# Designing an antibody Fv against an MqsR family toxin

This site poses a problem of mixed chemistry. Its strands and loops put hydrophobic and aromatic side chains beside lysines, arginines and aspartates, so a binder must cover nonpolar surface while accommodating charges and exposed backbone. The target is a type II toxin-antitoxin system MqsR family toxin from Lactobacillaceae, possibly a single domain of it. Every structure and outcome here is a model prediction, not an experimental result.

Target sequence: MVNDIEIGMTLARLQTWVARDSFSVVDRQAKHAQAPNRSLIKLAVRDMLKTDFVRKDVDRDRPAEFVWIFITKYGDYYYIKFKFVTGPIKVKFISFHLARK

Starting Fv: VH: QVQLQQSGPEDVKPGASVKISCKASGYSFTGPKIEYNWVKQSPGKGLEWLAHILGLVYDDYNPSLKSRATLTVDKSSSTVYLELRSLTSEDSSVYYCARTDYSGDVYAMDYWGQGTTVTVSS VL: DIVMTQTPSSLPVSLGDQASISCRSSQSLQYNEDDSLLEWYLQKPGQSPKLLIYKASNRASGVPDRFSGSGSGTDFTLKISRVEAEDLGIYYCFQNIQRLRTFGAGTKLELK

The two are predicted to dock like this:
């Protein structure tokens, strides 16, 4: 299990960079047509809790890196998968979508 | 007590579709950290992880399925369905559903259905 | 894709023997400093698989203490200190560290 301190630090890091608009979203959400706009992403991420953490996965292409998975309620539930990246943009959202209706 | 009850055996012809059910009881079906997995076991072969649905909101698939599979959910009956399309003889197998609960420490498939045998014959 | 290599493919035993099964992964399964996401499952004849070991070394609920898992990173071992008839079947290792999860090919524990 990822410990509570690591979850808290990861969430704070994510929230910091998203608030600074330092994130990108994969252009197409493979199975989901309706990615939220950037304003909604910033608000939803601001309200995320440590208890929304599900798990992390080792990145397939970069085994020393992790992909982080949260499911958070912001109105409906959102599936949020992201990683930290190097460069001027610090966060890459691999998935950010609500449950199919 | 947690139980996963699967639908009965299917005999189908090549090119057809099949829809297998996995009904949960004795535990909350809709928890945001509950994952339902599907696992295939071919005759004389081992186990292959096929697909999962996480928190009833995110479904994802093994590329080996070549986009021939769809997971669906009926919340009112606490049932997850696996639909397999364009079946061939290589799809003849036993299919298991299994649950992982990420709200605990186990992080593993701790409950399994009894399996559903699919036979694809001409 | 992470390839899981189990050895041996078949392990003939007498009841009361110690048994040892190896699983090697093509990539590290280390999730954090303490945990490797390596699981062991037993499938008895005519039954569904059952979880034995999670995070390489933790016994699942109801699993007897004669089962022990060890290892980290890429090399893992399942040991049975004294084999009983109910332990016969096929043992699978499984990685749960990446999106695409994979099983080993299995080790059949059978009577000589």
């Amino acid at each position: 299990m990822v410990n509570d301190i690591e979850i808290g630090m990861t969430l704070a890091r994510l929230q910091t960079w998203v608030a600074r608009d330092s994130f990108s979203v994969v252009d197409r959400q493979a199975k989901h047509a309706q990615a939220p706009n950037r304003s909604l992403i910033k608000l939803a991420v601001r309200d995320m809790l440590k208890t929304d953490f599900v798990r992390k996965d080792v990145d397939r292409d970069r085994p020393a890196e992790f992909v982080w998975i949260f499911i958070t309620k912001y109105g409906d539930y959102y599936y949020i998968k992201f990683k930290f990246v190097t460069g001027p943009i610090k966060v890459k959202f691999i998935s950010f979508h609500l449950a199919r209706k | 007590q947690v139980q996963l009850q699967q639908s009965g055996p299917e005999d189908v012809k090549p090119g057809a579709s099949v829809k297998i059910s996995c009904k949960a009881s004795g535990y909350s079906f809709t928890g945001p950290k509950i994952e339902y997995n599907w696992v295939k076991q071919s005759p004389g072969k081992g186990l292959e992880w096929l697909a999962h649905i996480l928190g009833l909101v995110y479904d994802d698939y093994n590329p080996s399925l070549k986009s021939r599979a769809t997971l669906t959910v009926d919340k009112s009956s606490s049932t997850v369905y696996l639909e397999l399309r364009s079946l061939t003889s290589e799809d003849s197998s036993v299919y298991y559903c299994a649950r992982t609960d990420y709200s605990g420490d186990v992080y593993a498939m701790d409950y399994w259905g009894q399996g559903t045998t699919v036979t694809v014959s001409s | 894709d992470i390839v899981m290599t189990q050895t041996p493919s078949s392990l003939p035993v007498s009841l009361g023997d110690q048994a040892s099964i190896s699983c090697r992964s093509s990539q590290s399964l280390q999730y954090n400093e303490d945990d490797s996401l390596l699981e062991w499952y037993l499938q008895k004849p005519g039954q569904s698989p059952k979880l034995l070991i999670y995070k390489a070394s933790n016994r699942a609920s109801g699993v007897p203490d004669r089962f022990s898992g060890s290892g980290s990173g890429t090399d893992f071992t399942l040991k049975i200190s004294r084999v009983e008839a109910e332990d016969l079947g096929i043992y699978y290792c499984f990685q749960n560290i990446q999106r695409l999860r994979t099983f080993g090919a299995g080790t059949k524990l059978e009577l000589k």

Numbering is sequential along each chain. Binder residues carry a VH or VL prefix, and all others belong to the target. The starting Fv is the first working design.

## Trial 1: VH Y58F, VH D59S and VL R99K

Versus the working design, the variant with VH Y58F, VH D59S and VL R99K is probably an equally good binder, and it is set aside.

In CDR-H2, VH Phe58 keeps the tyrosine's packing against Tyr79 and His97 and adds Ala99, while VH Ser59 gives up the salt bridge to Arg100. In CDR-L3, VL Arg99 lay near the like-charged Arg60, whereas the lysine only grazes Asp57. Arg60 gains a salt bridge with VL Asp1. These changes may cancel, or each may matter little.

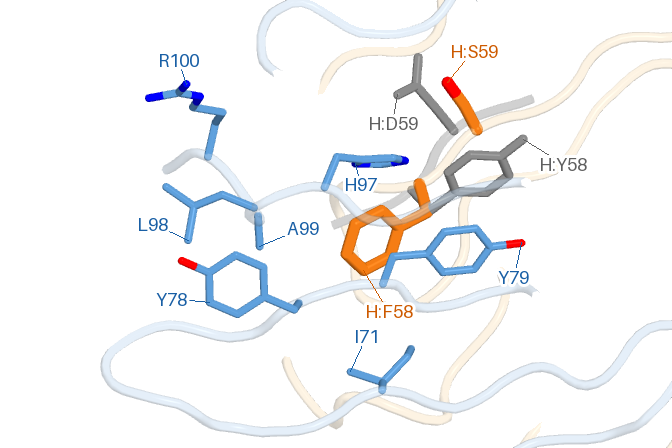
VH Y58F and VH D59S near target Tyr79, His97, Ala99 and Arg100, with old side chains gray, new ones orange and target residues blue. In every panel, a dashed line is a polar contact in that particular model; only those that persist from model to model count as bonds in the text.

## Trial 2: VH V57I

Set against the working design, the VH V57I variant is predicted to bind better, and it takes over that role.

Valine at this CDR-H2 position packs only against Ala99. Isoleucine, one carbon larger, also reaches Tyr77 and Tyr79, and elsewhere VL Tyr31 picks up Met1. The likely benefit is fuller coverage of the aromatic patch on the target's strands.

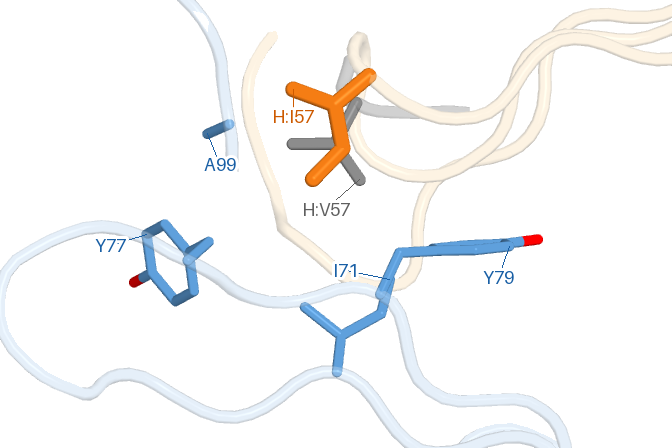
VH V57I beside target Ile71, Tyr77, Tyr79 and Ala99.

## Trial 3: VH Y58F, VH Y107D and VL Y31M

The binder is altered by VH Y58F, VH Y107D and VL Y31M. Its predicted grip loosens, and the edits are dropped.

VH Phe58 packs as in trial 1. In CDR-H3, VH Tyr107 lay against Met1 and Arg55 and hydrogen-bonded to the Val54 backbone, but aspartate finds no lasting partner. In CDR-L1, VL Met31 stays on Lys56 and keeps its main-chain bond, yet loses the tyrosine's side-chain hydrogen bond and its packing against Met1 and Val2.

The pose shifts, VH Ile57 leaves Tyr77, and VL Asn32 trades the Met1 backbone for Glu6. No single edit can be blamed.

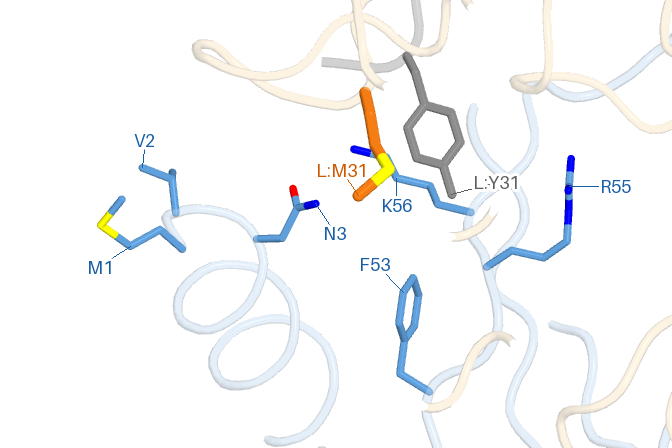
VL Y31M near target Met1, Val2, Arg55 and Lys56.

## Trial 4: VL L37Y

For the VL L37Y variant, we'd expect much weaker binding than the working design's, so leucine stays.

This CDR-L1 leucine only brushes Arg55, and with tyrosine the complex cannot be placed reliably. The larger ring may crowd Arg55 or neighboring binder loops, though the contacts do not establish a cause.

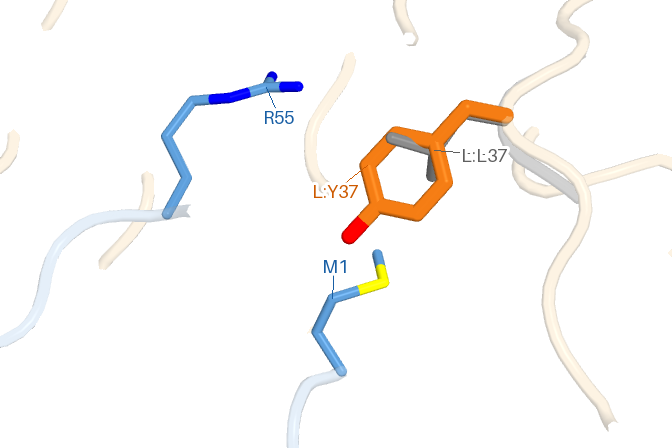
VL L37Y laid onto the earlier design's pose, near target Met1 and Arg55.

## Trial 5: VH Y102W

The VH Y102W variant is predicted to bind far less tightly than the working design and is discarded.

VH Tyr102, in CDR-H3, rests against Val54 and Arg55 and hydrogen-bonds to the arginine. Tryptophan yields no dependable binding geometry. It is bulkier and lacks the hydroxyl, so the position plausibly depends on tyrosine's size, its polar tip, or both.

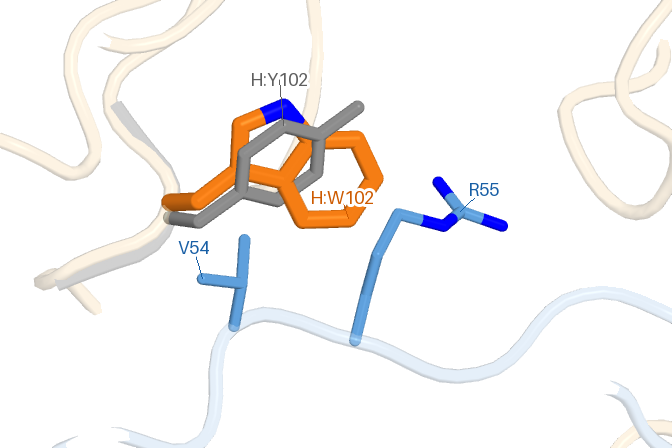
VH Y102W laid onto the earlier design's pose, beside target Val54 and Arg55.

## Trial 6: VH Y58L

VH Y58L appears to impair predicted binding severely, and it is not kept.

Tyrosine packs against Tyr79 and His97, as phenylalanine did, whereas leucine leaves the binding arrangement uncertain. Hydrophobicity alone seems insufficient here, perhaps because a branched side chain cannot lie against the target's rings as a flat one can.

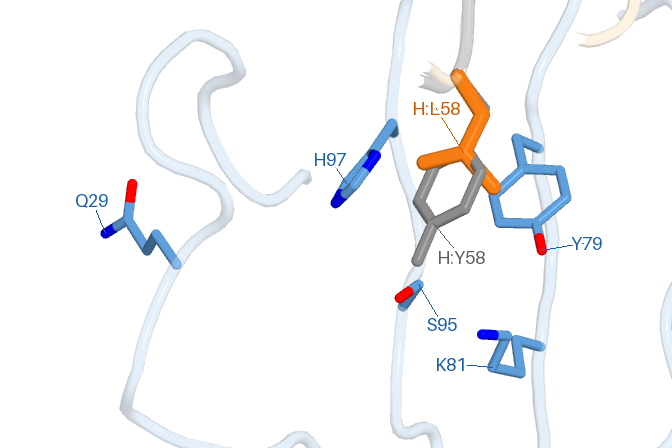
VH Y58L among target Tyr79, Lys81, Ser95 and His97.

## Trial 7: VH P32L, VH L54V and VL Q27F

Versus the working design, the combination of VH P32L, VH L54V and VL Q27F is probably a far weaker binder, and none of it carries forward.

VH Leu32 in CDR-H1 turns proline's glancing contact with Ile71 and Tyr77 into packing, and VL Phe27 in CDR-L1 does likewise at Pro63. VL Gln98 gains a hydrogen bond to the Asp59 backbone. However, shortening VH Leu54 in CDR-H2 loses Val54 and Ile71, leaving Tyr79, and VH Ile57 slips off Tyr77. The hydrophobic patch may fit less well overall, but the responsible edit is unresolved.

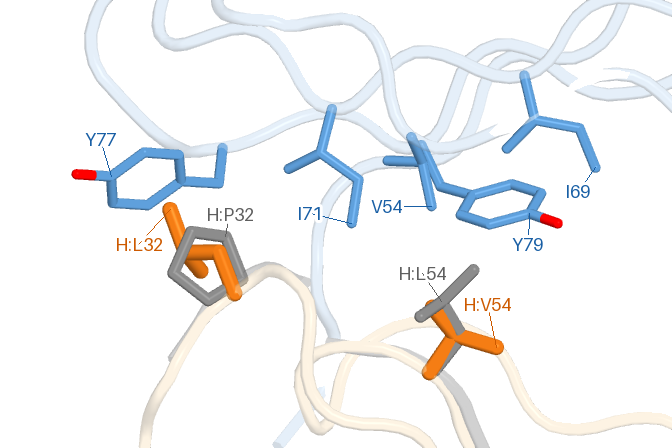
VH L54V and VH P32L facing target Val54, Ile71, Tyr77 and Tyr79.

## Trial 8: VH I57L, VH Y107V and VL R99Y

With VH I57L, VH Y107V and VL R99Y, modelled binding is indistinguishable from that of the working design, which stands.

VH Leu57 exchanges Tyr79 for Ile71 while holding Tyr77 and Ala99, and VH Pro32 settles against Tyr77. VH Val107 retains Met1 but loses Arg55 and the Val54 hydrogen bond. VL Tyr99 lies against Arg60, where the arginine made only faint contacts nearby. VH Tyr107 thus seems replaceable, at least alongside these edits.

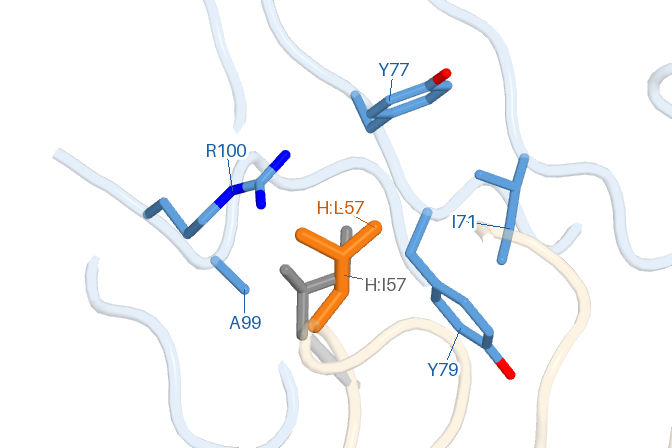
VH I57L beside target Ile71, Tyr77, Tyr79 and Ala99.

## Trial 9: VH Y58H

The binder is altered by VH Y58H. Its predicted grip tightens greatly, and this becomes the working design.

Histidine preserves the packing against Tyr79 and His97 and adds a hydrogen bond to His97. Its ring is flat like those of tyrosine and phenylalanine, but smaller, with nitrogens that can donate or accept. This suggests a site that takes a planar ring and rewards a well-placed polar atom.

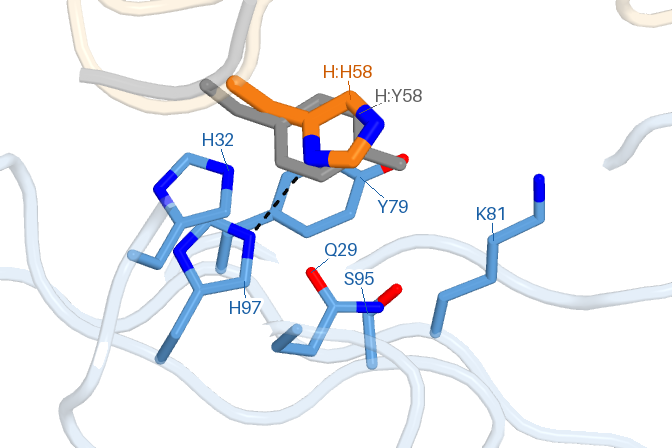
VH Y58H among target His32, Tyr79, Ser95 and His97.

## Trial 10: VH P32V, VL R99L and VL L100P

For the variant with VH P32V, VL R99L and VL L100P, we'd expect stronger binding than the working design's, and all three edits carry forward.

VH Val32 extends proline's packing from Ile71 to Tyr77. VL Leu99 removes a positive charge near Arg60, and VL Pro100 skims that residue, where leucine had no regular contact. Nearby, VL Gln98 gains packing against Arg60 and a hydrogen bond to the Asp59 backbone, while VL Arg101 forms a salt bridge with Asp57.

Less repulsion and a stiffer CDR-L3 could explain the gain, but credit cannot be divided. Trial 8 also removed that charge, and trial 7 also added packing from VH position 32, both without net benefit.

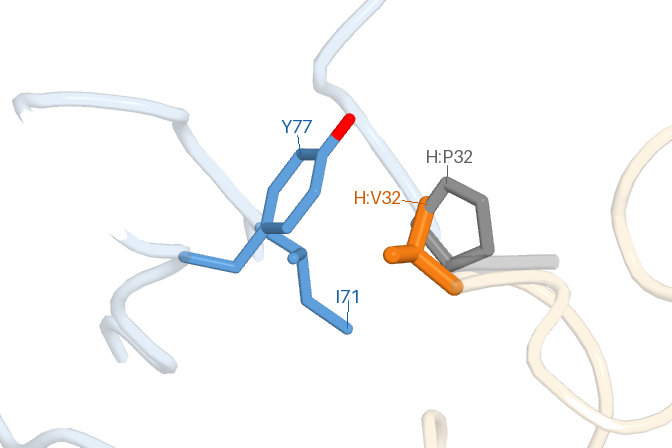
VH P32V beside target Ile71 and Tyr77.

## Trial 11: VH L54I

The VH L54I variant is predicted to bind about as tightly as the working design, which keeps leucine.

Leucine packs against Val54, Ile71 and Tyr79, while isoleucine merely grazes the first two. The thinner contact carries no evident cost, which cautions against blaming trial 7 on lost packing at this position alone.

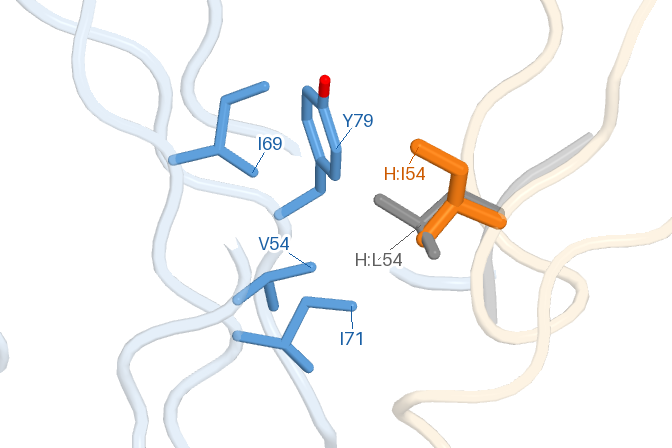
VH L54I facing target Val54, Ile69, Ile71 and Tyr79.

## Trial 12: VH D59E

VH D59E appears to have no effect on predicted binding and is not adopted.

Glutamate retains the salt bridge to Arg100 but loses the bond from the aspartate's main chain to Lys31. Since serine was also tolerated within trial 1's combination, this position seems permissive.

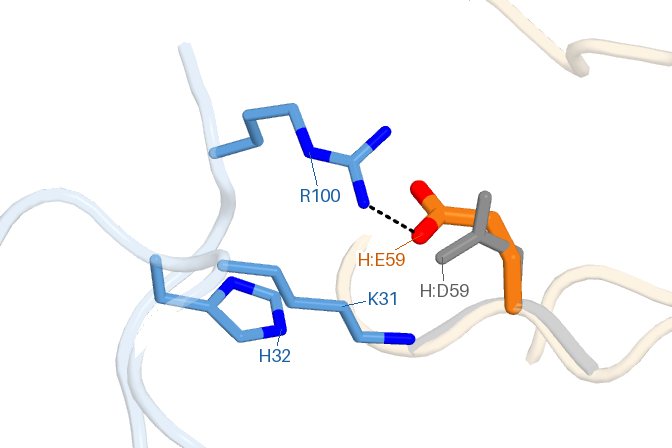
VH D59E near target Lys31, His32 and Arg100.

## Trial 13: VH H58V

Versus the working design, the VH H58V variant is probably a much weaker binder, so histidine stays.

Valine still packs against Tyr79 and His97 but cannot form the hydrogen bond. In addition, VH Leu54 loses Tyr79 and VH Ile57 loses Tyr77. Taken with the leucine result, this suggests that a ring here helps seat the surrounding CDR-H2 loop.

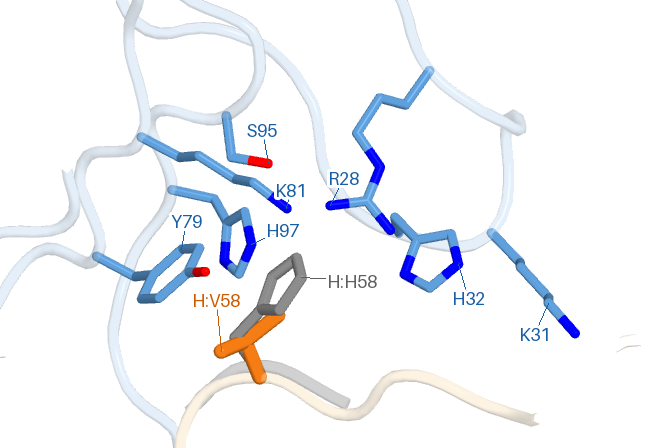
VH H58V among target His32, Tyr79, Ser95 and His97.

## Trial 14: VL D35Y

Set against the working design, the VL D35Y variant shows comparable modelled binding and is left aside.

The CDR-L1 aspartate has no persistent target contact at this stage, and tyrosine just reaches Asn3. VH Tyr107 loses its bond to the Val54 backbone, again suggesting that this bond is dispensable.

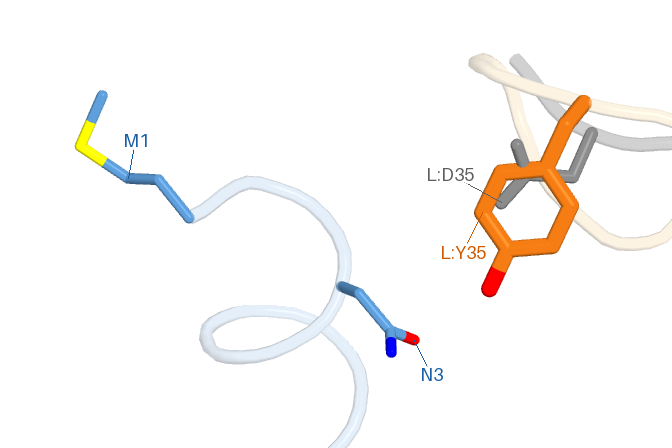
VL D35Y near target Met1 and Asn3.

## Trial 15: VH G104Q

The binder is altered by VH G104Q. Its predicted grip stays about as it was, and glycine is retained.

Neither residue engages the target consistently from this CDR-H3 position, so the added amide presumably has nothing to contribute.

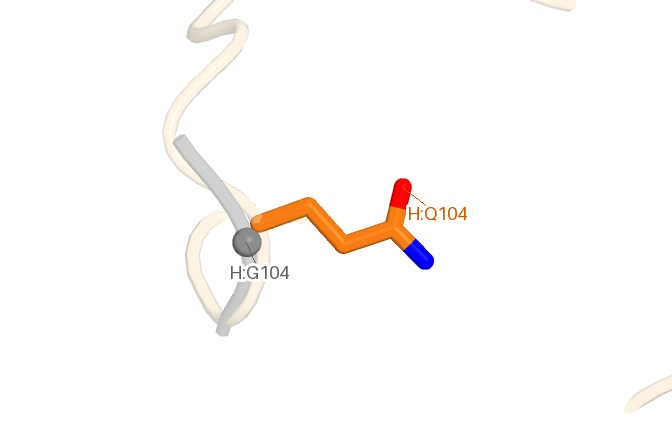
VH G104Q, with no target residue close enough to be drawn.

## Trial 16: VL N32D

For the VL N32D variant, we'd expect binding on par with the working design's, and the edit is not kept.

The CDR-L1 asparagine has no stable partner here, and aspartate only brushes Asn3 and Glu6. The new charge is probably too peripheral to matter.

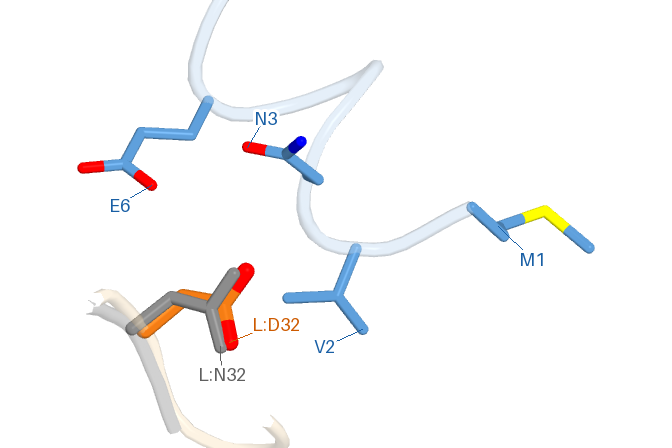
VL N32D near target Met1, Val2, Asn3 and Glu6.

## What this target wants from a binder

The best design comes from trial 10 and carries VH P32V, V57I and Y58H with VL R99L and L100P. It is predicted to bind far better than the start, with a confidently modelled interface.

Final Fv: VH: QVQLQQSGPEDVKPGASVKISCKASGYSFTGVKIEYNWVKQSPGKGLEWLAHILGLIHDDYNPSLKSRATLTVDKSSSTVYLELRSLTSEDSSVYYCARTDYSGDVYAMDYWGQGTTVTVSS VL: DIVMTQTPSSLPVSLGDQASISCRSSQSLQYNEDDSLLEWYLQKPGQSPKLLIYKASNRASGVPDRFSGSGSGTDFTLKISRVEAEDLGIYYCFQNIQLPRTFGAGTKLELK

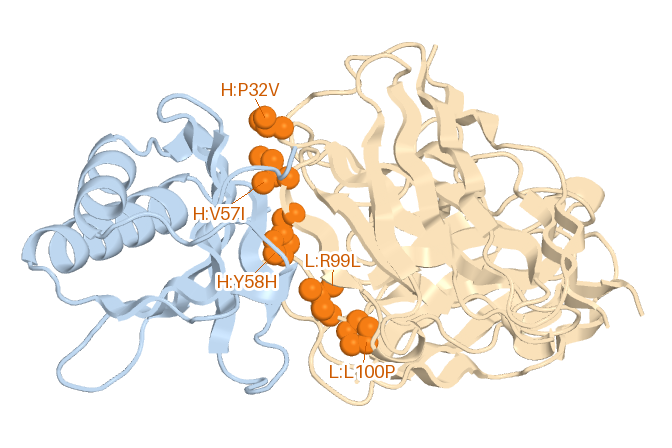
The final complex, with the target pale blue, the binder pale orange and side chains that differ from the start shown as orange spheres.

The predictions favor aliphatic side chains over Ile71, Tyr77, Tyr79 and Ala99, supplied by VH Val32, Leu54 and Ile57. Isoleucine outperforms valine at VH position 57, and its contact with Tyr77 disappears in several variants predicted to bind less well. Beside it, the clearest preference is for VH His58, a small ring that both packs against His97 and hydrogen-bonds to it.

Along the strand from Val54 to Val58, the favored design keeps VH Tyr102 and VL Asn96 on Arg55, VL Tyr31 on Lys56, VL Arg101 on Asp57, and VL Ile97 and Gln98 on Val58. VH Lys33 bonds to the backbone of Thr51 and Phe53. Of these, only VH Tyr102 is tested alone. An uncharged VL Leu99 and Pro100 near Arg60 are favored as part of a combination.

The predictions argue against leucine or valine at VH position 58, tryptophan at VH position 102 and tyrosine at VL position 37. They show little to gain from the substitutions tried at VH positions 59 and 104 or VL positions 32 and 35.